Interviewer: The target is the head-to-tail stopper from Brevibacillus, and the starting design is a 92-residue minibinder.

Target sequence: MIDVSEVITDPDFAQPFTVHRKGGDWVKGRWVSSDVPPIRMTGVVIVADAKTLEQLPEGDRVTGLMSFYSTQELFETREEGTSDQIEWRGERYRVKRVFPYVDYGYYKAVAERVKGK

Starting design: SEEKLRNYRFFLSVVAEHRRLMDSPEFQRLMAKYPNSPEAREVRRVIRLLNRQVRQIVGLGLANIYDLEPIKRAKHLLDDVKRAFEALKRLQ

The predicted pose of the binder on its target:
Amino acid sequence: MIDVSEVITDPDFAQPFTVHRKGGDWVKGRWVSSDVPPIRMTGVVIVADAKTLEQLPEGDRVTGLMSFYSTQELFETREEGTSDQIEWRGERYRVKRVFPYVDYGYYKAVAERVKGK
Amino acid sequence: SEEKLRNYRFFLSVVAEHRRLMDSPEFQRLMAKYPNSPEAREVRRVIRLLNRQVRQIVGLGLANIYDLEPIKRAKHLLDDVKRAFEALKRLQ
Repeated sequence: MIDVSEVITDPDFAQPFTVHRKGGDWVKGRWVSSDVPPIRMTGVVIVADAKTLEQLPEGDRVTGLMSFYSTQELFETREEGTSDQIEWRGERYRVKRVFPYVDYGYYKAVAERVKGK
Repeated sequence: SEEKLRNYRFFLSVVAEHRRLMDSPEFQRLMAKYPNSPEAREVRRVIRLLNRQVRQIVGLGLANIYDLEPIKRAKHLLDDVKRAFEALKRLQ
């Protein structure tokens, strides 16, 4: 078994970031969203490369996309809620796509900076 | 398949050796003892290059683990860290 999670969590390569996730429950046939407590993660953060951009729909191929690598799951938009937002170095990023590389022990999330207030 | 496994082993060995050096008591003690020395500055400079190279390997993804050259570069940078650290050891 090949497991590169030790690289992704190594304090010399990894950086801290915080995940803001929307949760919720079904109440009487309606989805009622709620905030989940912020989730602290550690992982590798880099600028999305050209190969990563090619894997996105053409309308999502913008400059300034970041790739976040984590051993913990990150979520793009799904039936149970909107995509995660990642807080890193004072900026917010919305996850656009997640690549689950489970055979290698990690998740790659490509995220776009959200325009600040 | 066998080439990919060899490359993974090589990459992981470089990372493991780097981790052992960073965590060694001698390394931590000497870096703390001579933090402003030109020798310690060189050690930190090469570590930053190595750490960037490792992150780039992660960023290329495991689909690129067949390319041995980025891993060889990481190994050479690790050797440079060790050489810089030997210079620091001579200050004691």

How does the binder sit?

Designer: Its first and third helices face the target. Binder residues Leu5, Tyr8, Phe11 and Leu12 cover a hydrophobic stretch formed by the target's Ile2, Val4 and Val7. The binder's Val15, His18, Asn51, Val54 and Arg55 surround target Phe13, while its Arg19 pairs with target Asp10 and Asp12. All the structures and outcomes we discuss are computed, not measured.

Interviewer: What does the binder mutation R19D do?

Designer: Predicted binding is sharply reduced. Arg19, on helix 1, forms salt bridges with target Asp10 and Asp12 and rests against Pro11. The mutant has no reliable placement, probably because aspartate turns that attraction into repulsion.

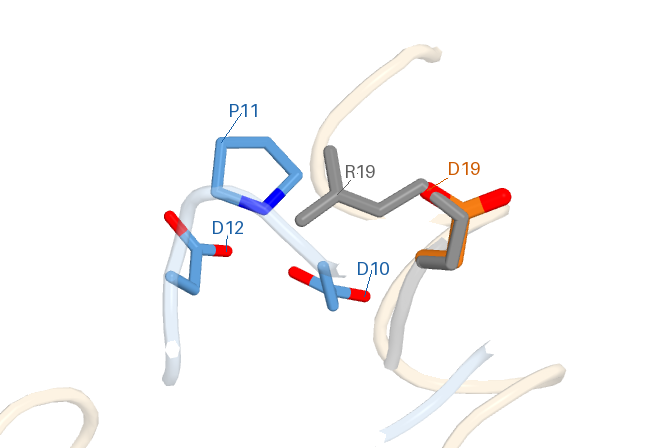
R19D overlaid on the starting pose near target Asp10, Pro11 and Asp12, with the old side chain gray, the new one orange and target residues blue. The close-ups each come from a single predicted structure, whose polar contacts are dashed; the text counts only contacts that most of the models share.

Interviewer: And L60D, on helix 3?

Designer: The calculation strongly disfavors it. Leu60 only grazes target Asp49, yet the mutant finds no convincing fit. Like charges may repel, or aspartate may destabilize the helix.

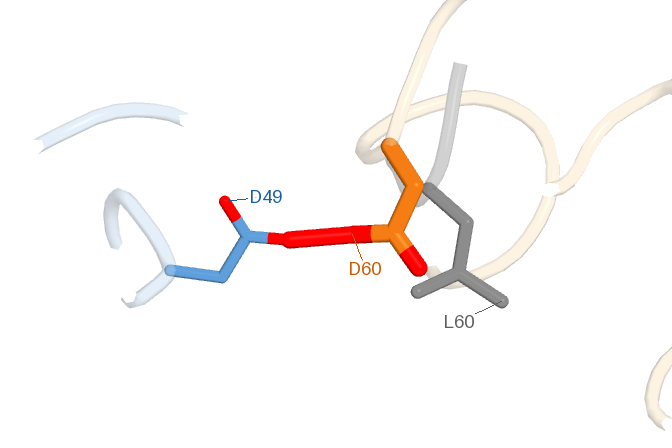
L60D beside target Asp49.

Interviewer: What about R19N?

Designer: This is expected to be a much weaker binder, with no clear binding position. Asparagine is neutral and short, which suggests that losing the salt bridges is costly even without repulsion.

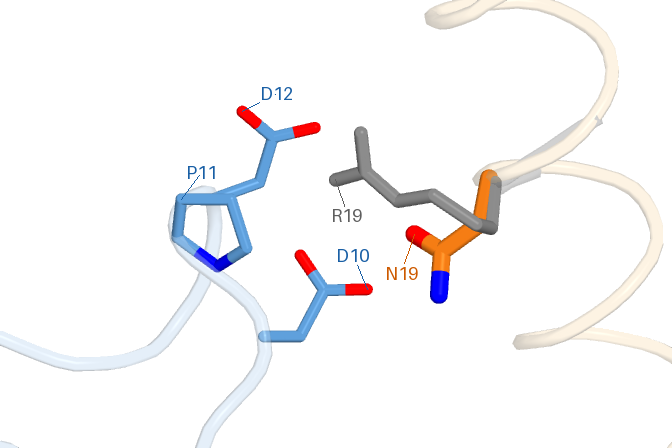
R19N overlaid on the starting pose, with target Asp10, Pro11 and Asp12.

Interviewer: How does F11G fare, on helix 1?

Designer: The predicted effect is strongly negative. Phe11 lies against target Val7, and without it the complex is uncertain. Glycine offers no side chain for packing and may also loosen the helix.

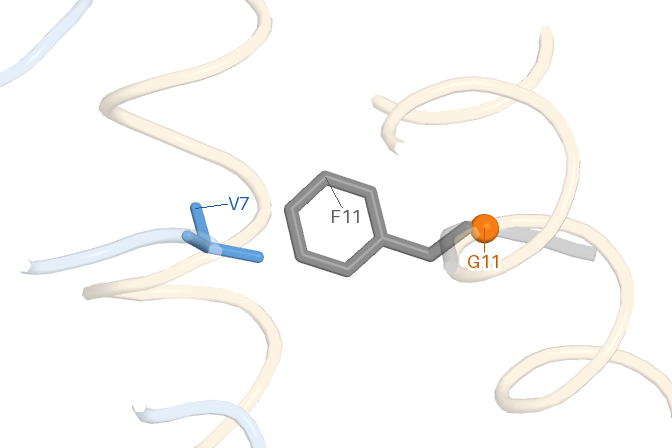
F11G overlaid on the starting pose, with target Val7.

Interviewer: And K4Y together with F11V?

Designer: The pair is heavily disfavored by the calculation, and no dependable pose emerges. Lys4, early in helix 1, only brushes target Tyr104. Valine may be too short to replace Phe11 against target Val7, but the two effects cannot be separated.

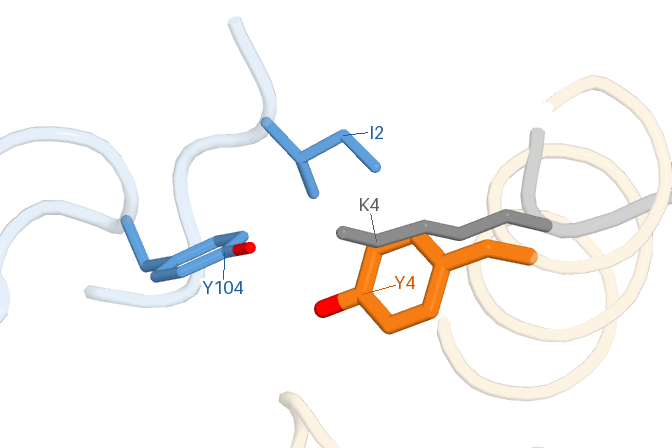
K4Y with target Ile2 and Tyr104.

Interviewer: What happens with H18F?

Designer: Predicted binding is greatly reduced. His18 hydrogen-bonds to target Asp12 and touches Phe13. Phenylalanine keeps a ring but cannot make that bond, which may be why the mutant lacks a well-defined fit.

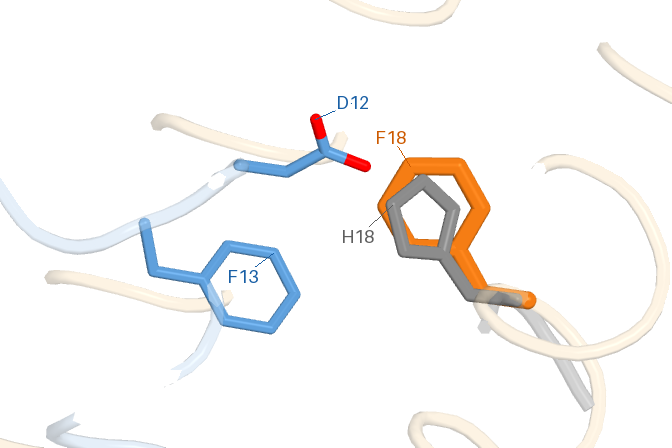
H18F overlaid on the starting pose, with target Asp12 and Phe13.

Interviewer: And R19H?

Designer: The calculation strongly disfavors it and cannot place it reliably. Histidine is shorter than arginine and mostly uncharged, so it is probably a poor partner for the target's two aspartates.

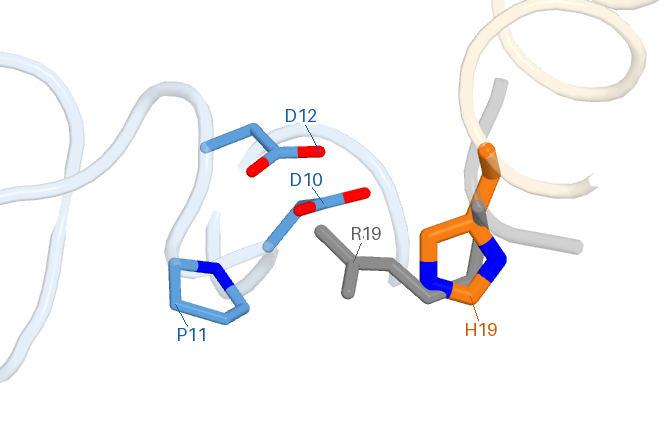
R19H with target Asp10, Pro11 and Asp12.

Interviewer: What about M22R, a turn further along helix 1?

Designer: Predicted binding is improved. Met22 hardly reaches target Asp12, whereas Arg22 forms salt bridges with both Asp10 and Asp12. Binder Arg19 leaves target Pro11 and Asp12 for Glu6, and binder Asn51 gains a hydrogen bond to Asp12. This acidic patch seems to have room for another positive charge. The mutant becomes the best design so far, and M22R is carried forward.

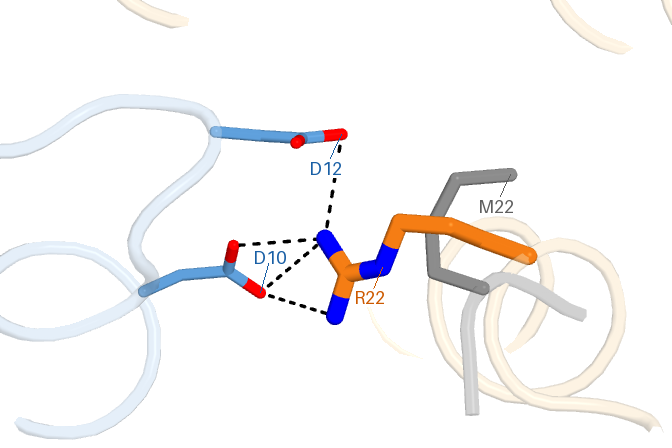
M22R with target Asp10 and Asp12.

Interviewer: On that background, what does V54L do?

Designer: It is expected to be a weaker binder. Either side chain reaches from helix 3 to target Phe13, but with leucine the binder shifts. Its Phe11 moves from target Val7 to Phe13, its Tyr8 picks up Val7, and its Arg19 regains Asp12. Binder Val15 loses Val7 and His18 loses its hydrogen bond, and here the losses may outweigh the gains.

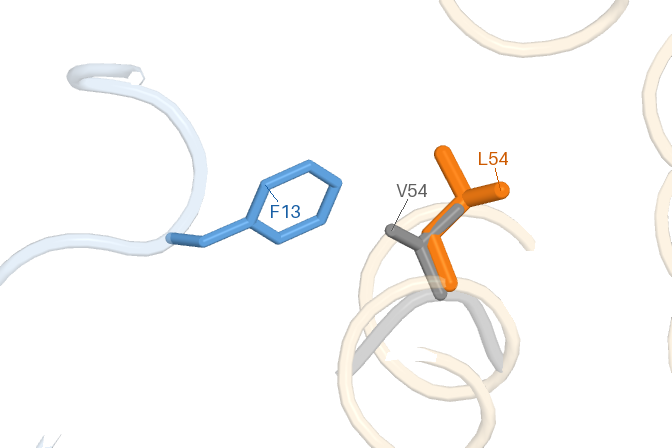
V54L beside target Phe13, with the old binder overlaid on the new pose.

Interviewer: And G59R, also on helix 3?

Designer: The predicted effect is very negative. Gly59 lies just within reach of target Ile46, Asp49 and Tyr69. Arginine leaves the placement uncertain, perhaps because it is too bulky for that gap in this pose.

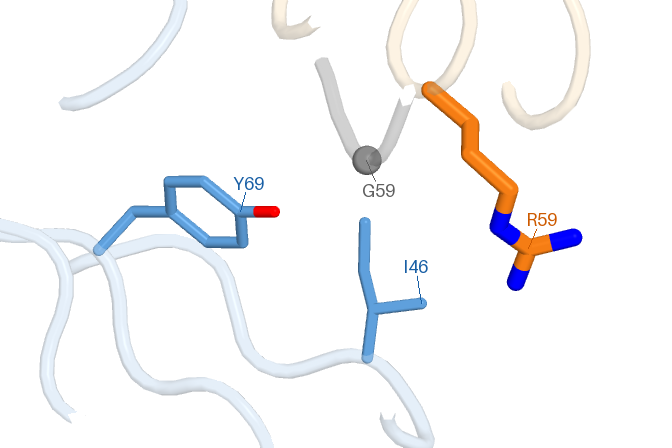
G59R with target Ile46 and Tyr69.

Interviewer: How about N51L?

Designer: Predicted binding is reduced. Leucine still touches target Asp12 and Phe13, but the asparagine's hydrogen bond to Asp12 is gone, which is the likely cost.

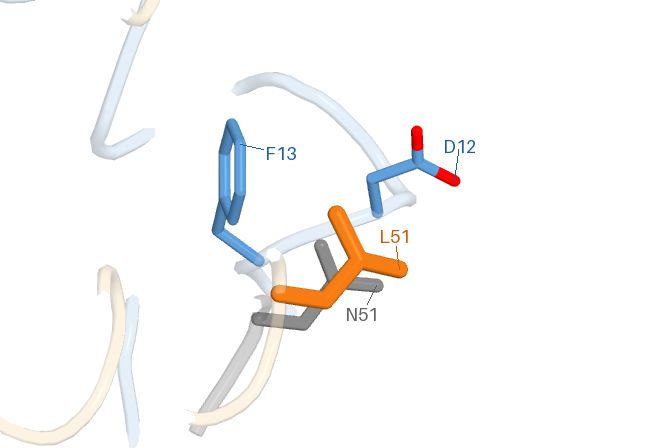
N51L with target Asp12 and Phe13.

Interviewer: What does L62F do?

Designer: Predicted binding is essentially unchanged, so leucine stays. In the best design so far, Leu62 on helix 3 meets target Tyr104 and Tyr106. Phenylalanine meets Val4 and Tyr104, apparently an even trade.

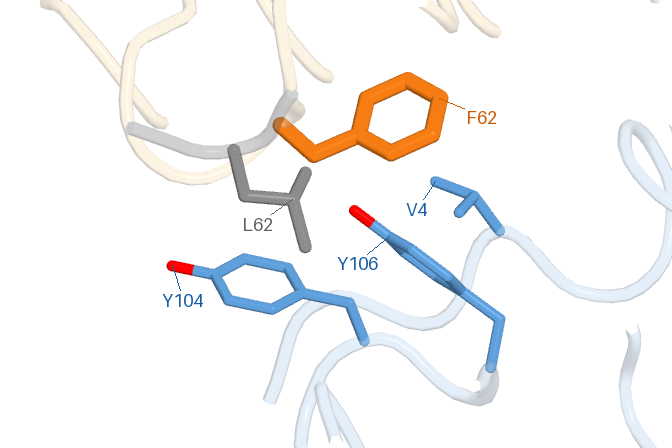
L62F with target Val4, Tyr104 and Tyr106.

Interviewer: And R19P?

Designer: A far weaker binder is expected, with no trustworthy pose. The salt bridge to target Glu6 is removed, and proline probably disrupts helix 1 too.

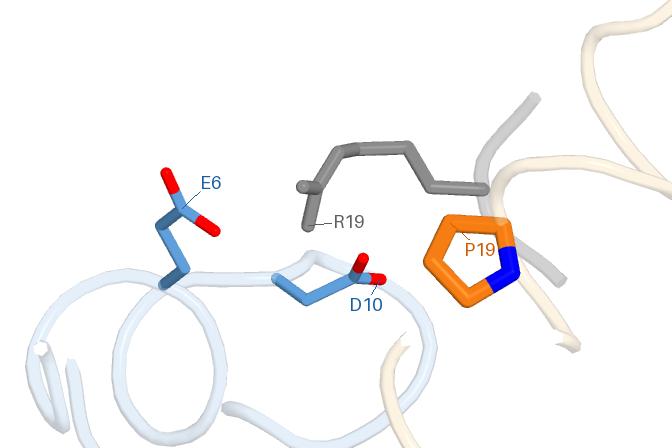
R19P with target Glu6 and Asp10.

Interviewer: What if V54L and G59R come together?

Designer: The calculation disfavors the pair. Leu54 keeps the contact with target Phe13, the binder shifts as with V54L alone, and Arg59 settles against target Ile46. The shift may make room for arginine, since the penalty is milder than for G59R alone.

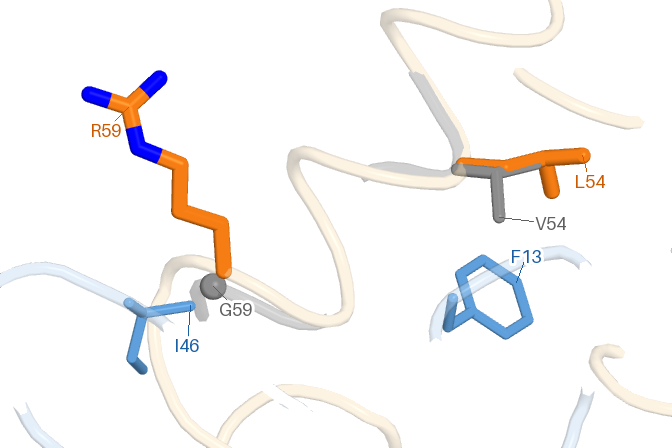
V54L and G59R with target Phe13 and Ile46, the old binder overlaid on the new pose.

Interviewer: How does L62V fare?

Designer: The predicted effect is about neutral, and it is not kept. Valine touches target Val4 instead of the two tyrosines, while binder Leu5 loses target Ile2 and binder Phe11 loses Val7. The contacts don't explain why this costs so little.

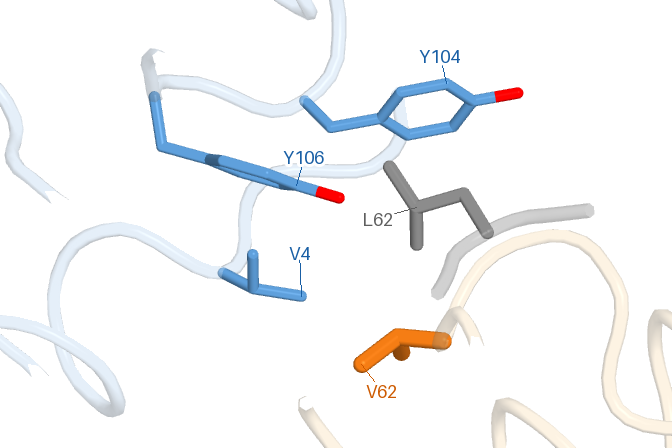
L62V with target Val4, Tyr104 and Tyr106.

Interviewer: And G61M, next door?

Designer: Predicted binding is much reduced. Neither glycine nor methionine makes a lasting target contact here, yet the binder moves. Target Val7 exchanges binder Phe11 and Val15 for Tyr8 and Val58, and target Asp12 exchanges the His18 hydrogen bond for an Arg19 salt bridge. Methionine seems to displace the binder without adding a contact of its own.

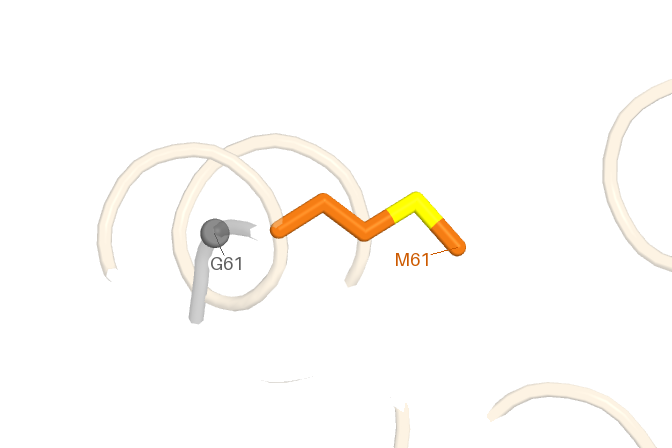
G61M, with the old binder overlaid on the new pose.

Interviewer: What about V54L with G61I?

Designer: This is expected to be a much stronger binder, and it becomes the best design so far. Leu54 lies against target Phe13, and the surrounding contacts rearrange as with V54L alone. Ile61, however, reaches target Val4, adding hydrophobic packing where glycine had none. Since V54L alone is disfavored, isoleucine appears to make the shifted pose worthwhile. Whether it would help without Leu54 is unknown.

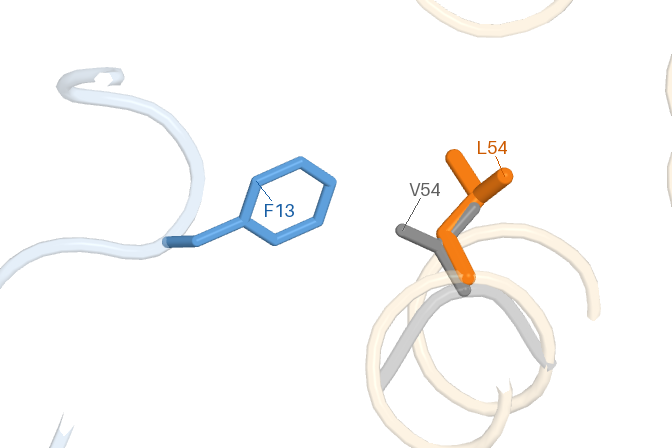
V54L beside target Phe13 in the double mutant, with the old binder overlaid on the new pose.

Interviewer: Which design is best overall?

Designer: The one carrying M22R, V54L and G61I. Its predicted binding is greatly improved over the start, and its interface is modelled with confidence.

Final design: SEEKLRNYRFFLSVVAEHRRLRDSPEFQRLMAKYPNSPEAREVRRVIRLLNRQLRQIVGLILANIYDLEPIKRAKHLLDDVKRAFEALKRLQ

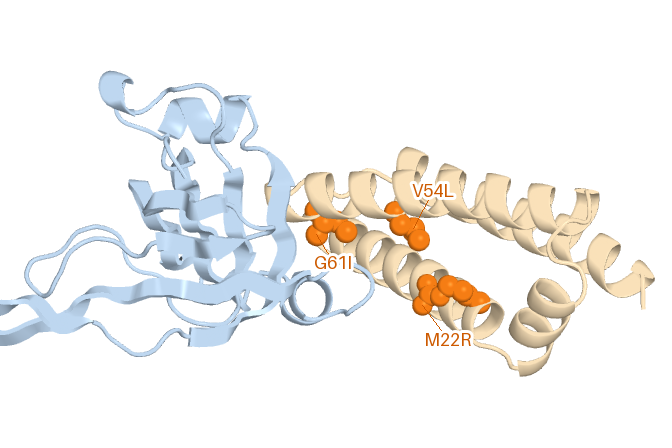
The final complex, with the target pale blue, the binder pale orange and the side chains that differ from the start as orange spheres.

Interviewer: So what does this target want from a binder?

Designer: The predictions favor long, positive side chains facing target Asp10 and Asp12, here Arg19 and Arg22. They also favor broad hydrophobic cover: binder Phe11, Val15, Leu54 and Val58 around target Phe13, and binder Leu5, Tyr8 and Ile61 along the stretch containing target Ile2, Val4 and Val7. Leu54 and Ile61 are favored as a pair, while binder position 62 accepts leucine, phenylalanine or valine in the earlier pose.

On the backgrounds tried, the predictions argue against replacing binder Arg19, stripping the side chain from Phe11, or placing aspartate at 60, arginine at 59 or methionine at 61. They also disfavor nonpolar replacements for His18 and Asn51 where those residues hydrogen-bond to target Asp12.